Q: The target is flavodoxin: MALAKIVFASMTGNTEEIADIVADKLRDLGLDVDVDECTTVDASDFLEADIAIVATYTYGDGELPDEMMDFYEDLADLNLNGKIYGVVGSGDTFYDEFCKAVDDFDRVFVSTGAEKGSECVKVDLSAEEEDIERLEQFAEELAAKVG

The starting minibinder is: GSRLERIKKEVEKLIEEAMPLWEEYKKLNKLFYKARKDKKKAEELEKKVEKVKKEVLKNRAEFFNLFDLLESKGILSKDEVFELRKLFDERLMF

Modelled complex:
Amino acid sequence: MALAKIVFASMTGNTEEIADIVADKLRDLGLDVDVDECTTVDASDFLEADIAIVATYTYGDGELPDEMMDFYEDLADLNLNGKIYGVVGSGDTFYDEFCKAVDDFDRVFVSTGAEKGSECVKVDLSAEEEDIERLEQFAEELAAKVG
Amino acid sequence: GSRLERIKKEVEKLIEEAMPLWEEYKKLNKLFYKARKDKKKAEELEKKVEKVKKEVLKNRAEFFNLFDLLESKGILSKDEVFELRKLFDERLMF
């Protein structure tokens, strides 16, 4: 049975819910799914997964969450050849750099050799109907690549 | 002591006053997610989300207009205003 690992950063639970929506769908599709807050796991835990997923928020000026910085740096050193990755997250369209942290993680995953499983999902504030639909499609696309 | 610390304390009070609105917005979206397969209930919740979202966006604009004003009047530097935006984001948004 394929294993997906989702690592998230969240302050008030908003981004955690985005991660949970993806996890719920992957479990419905028959995968084992671990969901962990970024400070409680190591980036190297992705070496044990078939699907590696990051759910992140973006600070207003386009910066990563402070609590994600160590994870981000450690991820960049991994060899994830043969694995599928995906990135989702939340931001605020009020800022010029909407969900830049999602793009930063997408770029880092490319450097690891992992294969992109689906286009990134970027949520303005909290996940609404269209966001939920895209997050579930994202999960379907990732699961399809594993087999 | 500093002017930034005094202003941060006032901003924190405003954030605490706004928390129920932002929590209601997030709660309604979570309820919509849980009820999404019940078409009638989902439509009812979506209308409630739309109404609360207007208030959330107004509140966001009020904070950021305040932060811009503090910078434009020279009360805080750009970097100090960034700290206030970070405080807002950490407490209400994500």
């Amino acid at each position: 049975m394929a294993l997906a690992k989702i690592v998230f950063a969240s302050m008030t639970g908003n981004t955690e819910e985005i991660a949970d929506i993806v996890a719920d769908k992957l479990r419905d599709l028959g995968l084992d799914v671990d969901v962990d807050e970024c400070t409680t796991v190591d980036a190297s835990d992705f070496l044990e997964a078939d699907i590696a997923i990051v759910a992140t928020y973006t600070y207003g000026d386009g910066e990563l969450p402070d609590e994600m910085m160590d994870f981000y740096e450690d991820l960049a050193d991994l060899n994830l050849n043969g694995k599928i990755y995906g990135v989702v997250g939340s931001g605020d369209t009020f800022y010029d750099e909407f969900c830049k942290a999602v793009d930063d993680f997408d770029r880092v995953f490319v450097s690891t050799g992992a294969e992109k499983g689906s286009e990134c999902v970027k949520v303005d504030l909290s996940a609404e109907e269209e966001d939920i639909e895209r997050l579930e499609q994202f999960a379907e696309e990732l699961a399809a690549k594993v087999g | 002591g500093s002017r930034l610390e005094r202003i941060k304390k006032e901003v924190e009070k405003l954030i605490e006053e706004a928390m129920p609105l932002w929590e209601e917005y997030k709660k309604l979206n979570k309820l919509f997610y849980k009820a999404r397969k019940d078409k009638k209930k989902a439509e009812e919740l979506e209308k409630k989300v739309e109404k609360v979202k207007k208030e959330v966006l107004k509140n966001r604009a009020e904070f950021f207009n305040l932060f811009d004003l503090l910078e434009s009047k020279g009360i805080l530097s750009k970097d100090e205003v960034f700290e206030l935006r970070k405080l807002f984001d950490e407490r209400l948004m994500f």

A: All structures here are computed, so every effect on binding is a prediction, not a measurement.

Q: What does K to M at position 53, in the binder's second helix, do?

A: It is predicted to diminish binding sharply. K53 lies against target E128 and forms a salt bridge with it, which neutral methionine cannot do. That loss may be why the variant has no reliable placement on the target.

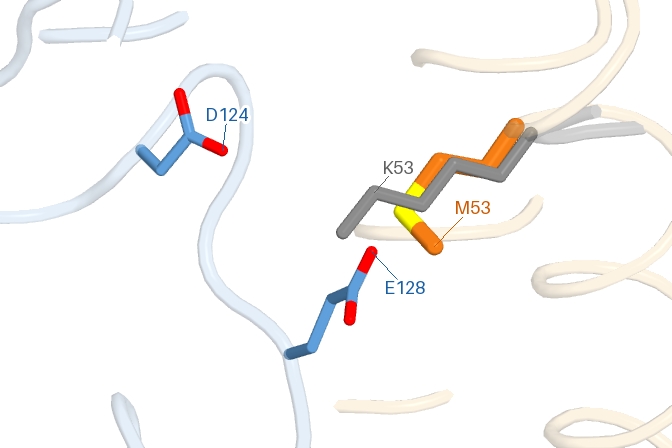
K to M at position 53 is overlaid on the earlier pose, with the old side chain gray, the new one orange, and target D124 and E128 blue. The close-ups each come from a single predicted structure, whose polar contacts are dashed; the text goes by what most predictions agree on, which may be fewer bonds.

Q: And E to R at position 90, in the third helix?

A: Predicted binding is again greatly diminished. E90 touches target M11 and Y59 and hydrogen-bonds to Y59. The longer, positive arginine may not fit there, though no dependable pose emerges to show it.

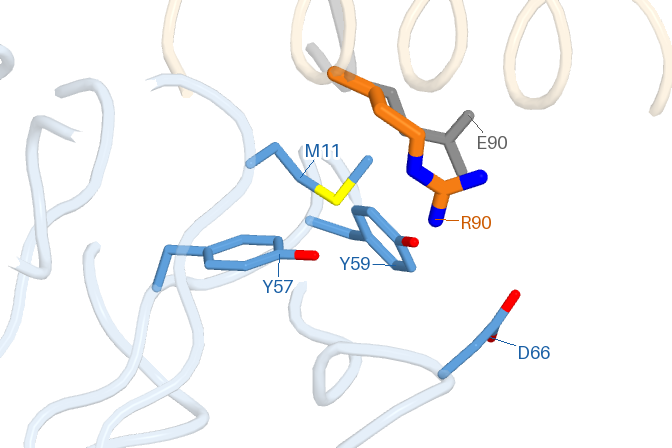
E to R at position 90 is overlaid on the earlier pose near target M11, Y59 and D66.

Q: What about Y to A at position 33, in the first helix, with E to M at position 46, in the second?

A: Together they are predicted to diminish binding severely, leaving the pose uncertain. Alanine gives up a ring that rests on target I21 and I132 and a hydrogen bond to target D24. Removing the negative charge of E46 beside target E129 looks sensible, but its effect cannot be separated here.

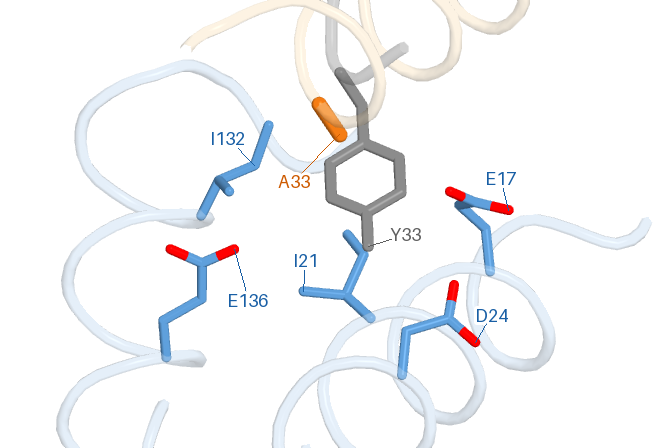
Y to A at position 33 is shown with target I21, D24 and I132.

Q: How does D to F at position 89, in the third helix, fare?

A: Expect it to diminish binding. D89 touches and hydrogen-bonds to target Y95. Phenylalanine adds bulk and cannot make that bond, a possible reason the variant finds no clear position.

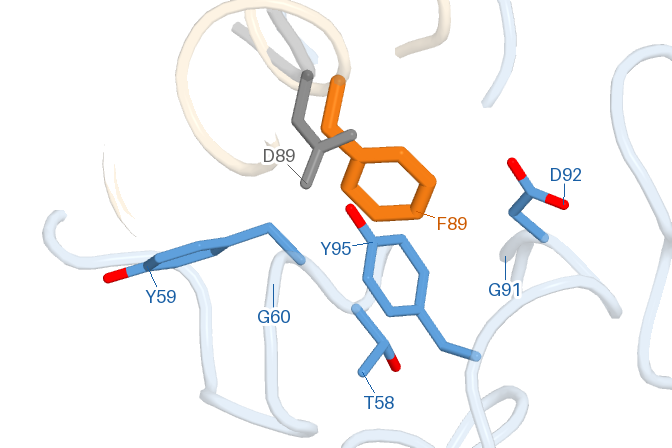
D to F at position 89 appears with target Y59, G60, D92 and Y95.

Q: And N to K at position 29, in the first helix, with F to K at position 82, in the third?

A: The pair is predicted to diminish binding. N29 meets target S126, and F82 meets target D61. Lysines might seem suited to this acidic target, but their contacts are unresolved, and neither edit can be blamed alone.

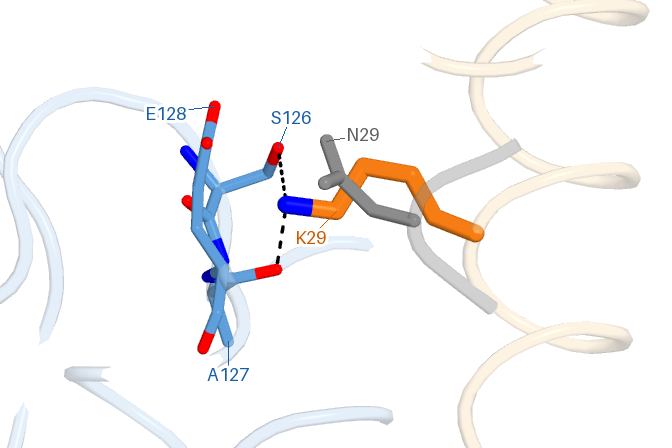
N to K at position 29 is drawn with target S126, A127 and E128.

Q: What follows from V to L at position 56, in the second helix?

A: Modelled binding diminishes steeply, and no trustworthy pose remains. V56 has no consistent contact with the target, so the contacts do not explain this result.

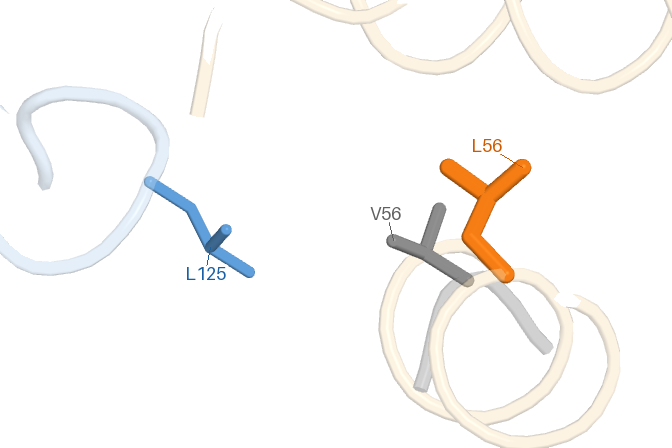
V to L at position 56 is overlaid on the earlier pose beside target L125.

Q: What about Y to E at position 33?

A: That is predicted to diminish binding greatly. The variant's placement is uncertain, but glutamate probably covers target I21 and I132 poorly and may repel target D24. The starting sequence remains the best design so far.

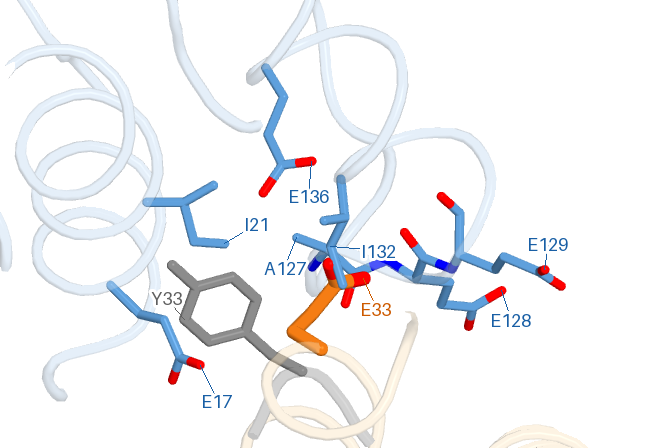
Y to E at position 33 is overlaid on the earlier pose among target E17, I21, I132 and E136.

Q: And N to V at position 29?

A: This edit is predicted to boost binding and gives the best design so far. Valine rests on target S126 as asparagine does, and binder F82 gains contact with target E63. A compact, nonpolar side chain may be easier to bury here.

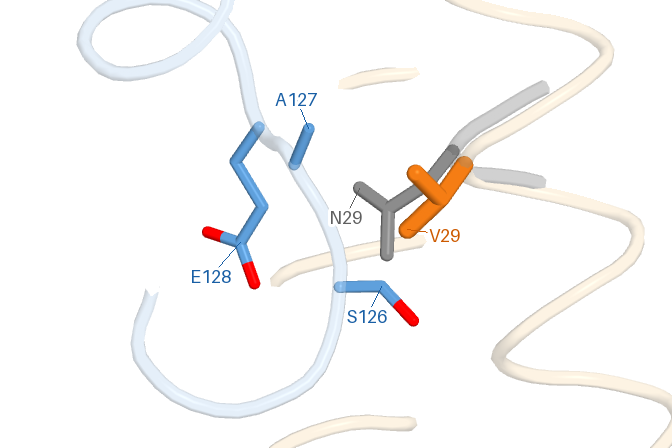
N to V at position 29 is shown with target S126, A127 and E128.

Q: Building on that, what does F to H at position 64, in the second helix, do?

A: It brings a large predicted boost in binding and is carried forward. Histidine keeps the old ring's contacts with target F94 and Y95 and adds a hydrogen bond to target D92. A polar ring seems to suit this aromatic and acidic patch. Binder W22, K53 and V56 also gain contact with target L125, while binder V49 leaves target E128.

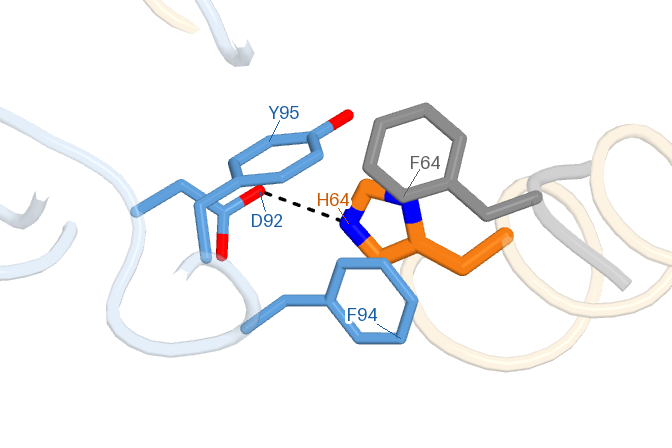
F to H at position 64 appears with target D92, F94 and Y95.

Q: How about E to D at position 46?

A: Predicted binding is essentially unchanged, so E46 stays. The shorter aspartate still puts a negative charge near target E129, presumably leaving any repulsion in place.

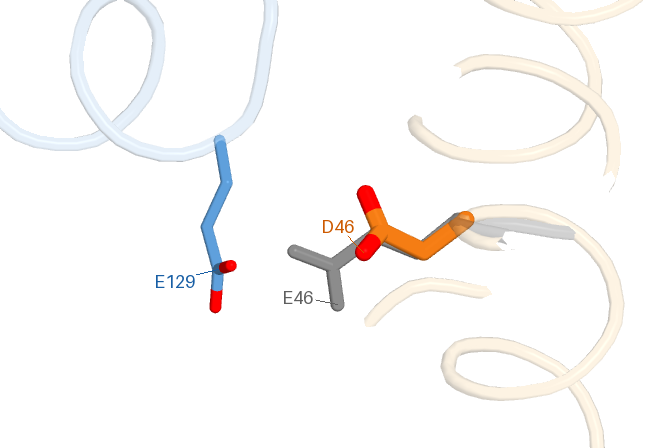
E to D at position 46 is drawn beside target E129.

Q: What if a round combines K to G at position 53 with F to N at position 88, in the third helix?

A: Binding is predicted to diminish sharply, and the binder sits differently. Position 53 loses target L125 and the salt bridge to target E128, while position 88 loses a glancing contact with target D92. Glycine may also loosen the helix, but this round isolates neither edit.

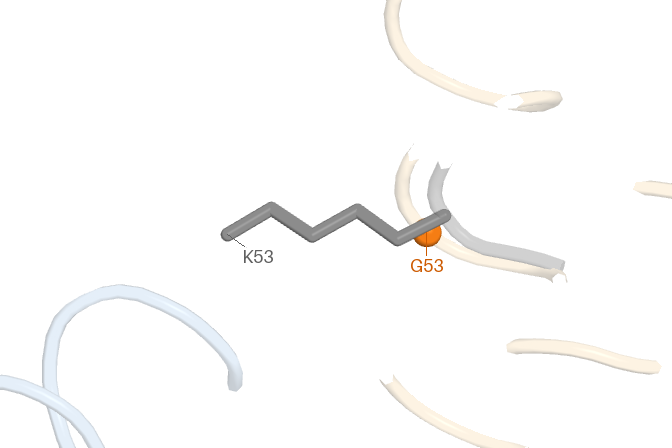
K to G at position 53 is shown with the old binder overlaid on the new pose and no target residue near enough to draw.

Q: And F to R at position 32, in the first helix, with F to A at position 94, the binder's tail?

A: These are predicted to diminish binding. R32 trades packing against target E129 and I132 for a salt bridge to E129. Binder F94 nestles against target Y57, T58, S90 and G91, its backbone bonding to target S10, M11, T12 and T15. Alanine keeps only the M11 bond and touches M11 and Y57. Lost aromatic packing at either site could be responsible.

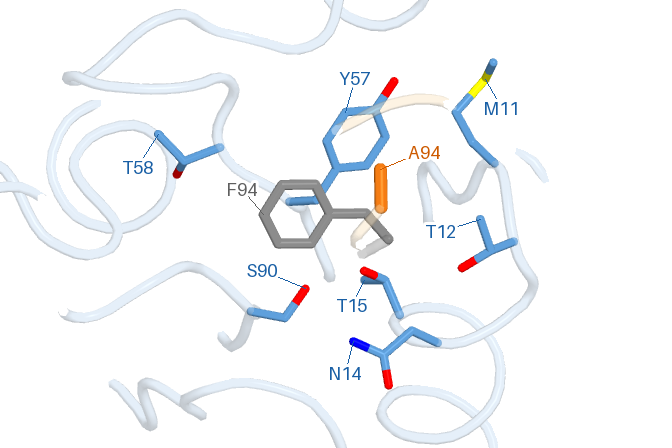
F to A at position 94 appears with target M11, T15, Y57, T58 and S90.

Q: What does W to L at position 22, in the first helix, do?

A: It diminishes predicted binding. Tryptophan reaches target L125, whereas leucine seems too short to hold any contact. Binder M93 also loses target D92 and L125, suggesting that the large ring supports nearby packing.

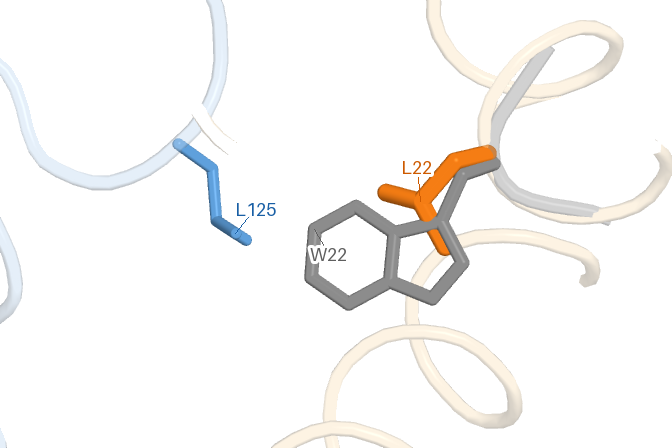
W to L at position 22 is shown with target L125.

Q: And F to Y at position 82?

A: Binding is expected to stay about level, and F82 is retained. Tyrosine still touches target D61 and adds hydrogen bonds to it and target E63, but these may merely replace bonds to water.

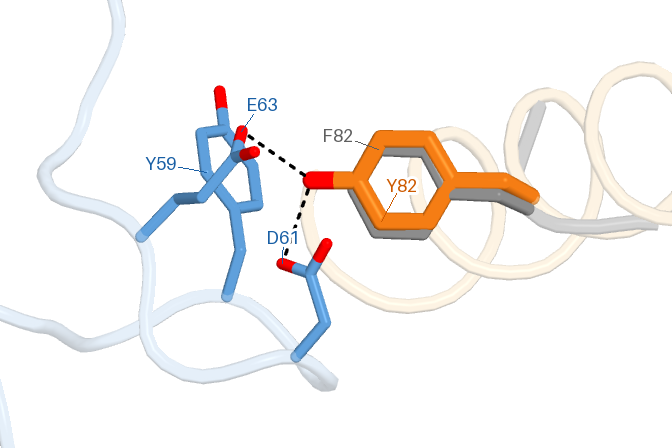
F to Y at position 82 is drawn with target Y59, D61 and E63.

Q: What about R to E at position 60, in the second helix?

A: It is predicted to diminish binding heavily. R60 forms salt bridges with target D92 and D124 and leans on target L125. Glutamate instead sets a negative charge beside D92, probably turning attraction into repulsion. Binder W22 and Y25 lose L125 too.

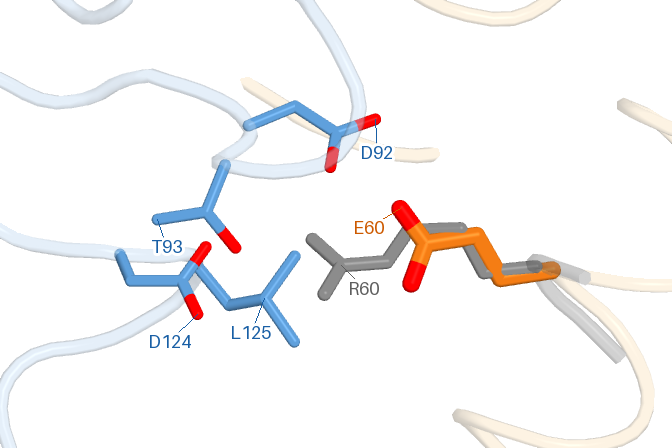
R to E at position 60 appears with target D92, D124 and L125.

Q: How does Y to Q at position 33 compare?

A: Computed binding diminishes. Glutamine still touches target I21 and I132 but lacks the hydrogen bond to target D24. Tyrosine's combination of broad ring and hydroxyl may be what every replacement tried here is missing.

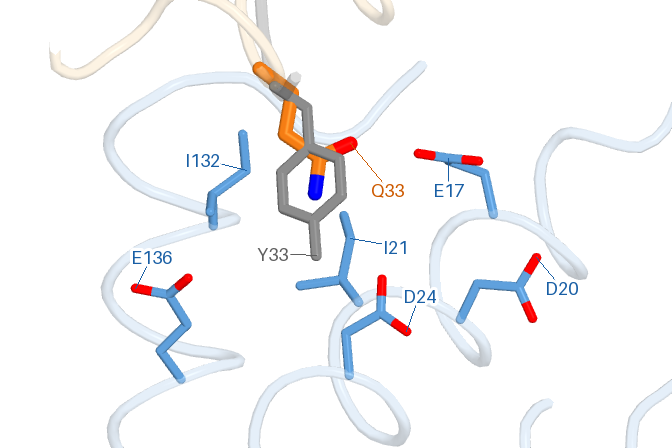
Y to Q at position 33 is shown with target I21, D24 and I132.

Q: And K to R at position 26, in the first helix, with R to I at position 85, in the third?

A: The pair is predicted to boost binding, and both join the best design so far. R26 exchanges lysine's hydrogen bond to target T12 for packing against target T12 and N14, while I85 keeps arginine's contact with target Y95. Binder V56 loses target L125, and binder F94 loses its backbone bond to T12. Snugger packing may outweigh those losses, but neither edit earns the credit alone.

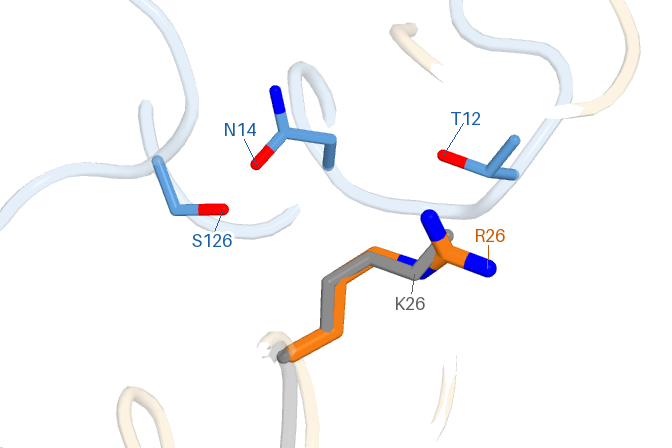
K to R at position 26 is drawn with target T12, N14 and S126.

Q: What does K to R at position 86, in the third helix, do?

A: Little change in binding is predicted, so K86 stays. Both side chains touch target Y59 and pair with target D66. Arginine adds a salt bridge to target D61, perhaps offset by binder F82 losing contact with Y59.

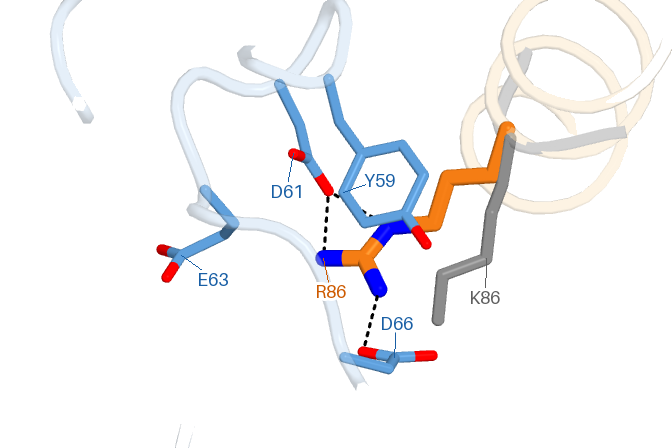
K to R at position 86 appears with target Y59, D61 and D66.

Q: Which design ranks highest overall?

A: The one carrying R26, V29, H64 and I85, which together are predicted to boost binding greatly over the start: GSRLERIKKEVEKLIEEAMPLWEEYRKLVKLFYKARKDKKKAEELEKKVEKVKKEVLKNRAEFHNLFDLLESKGILSKDEVFELIKLFDERLMF

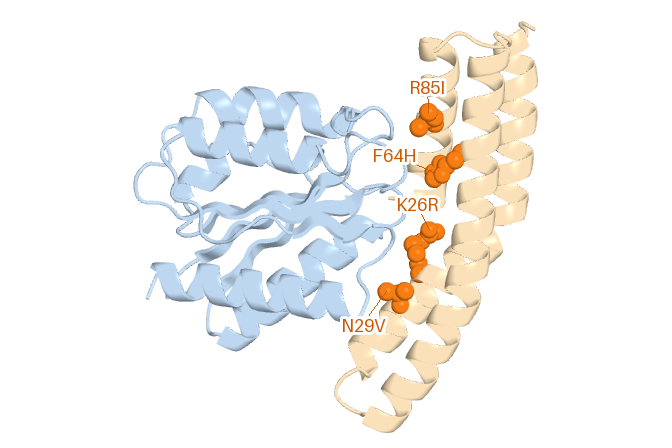
The whole complex shows the target in pale blue, the binder in pale orange, and side chains that differ from the start as orange spheres.

Q: What does this target want from a binder?

A: The predictions favor positive side chains placed against particular acids: binder K53 at target E128, and binder R60 at target D92 and D124. They favor large rings on nonpolar patches: binder W22 on target L125, binder Y33 on target I21 and I132, and possibly binder F32 and F94, which are only changed together.

Hydrogen bonding combined with packing also appears valuable, as with binder H64 at target D92 and binder E90 at target Y59. Compact valine suits binder position 29, and R26 and I85 are favored as a pair.

The predictions argue against removing those positive charges, shrinking the rings, reversing the charge at binder position 90, or adding bulk at 56 or 89. Extra polar bonds from binder positions 82 and 86 bring no clear predicted gain.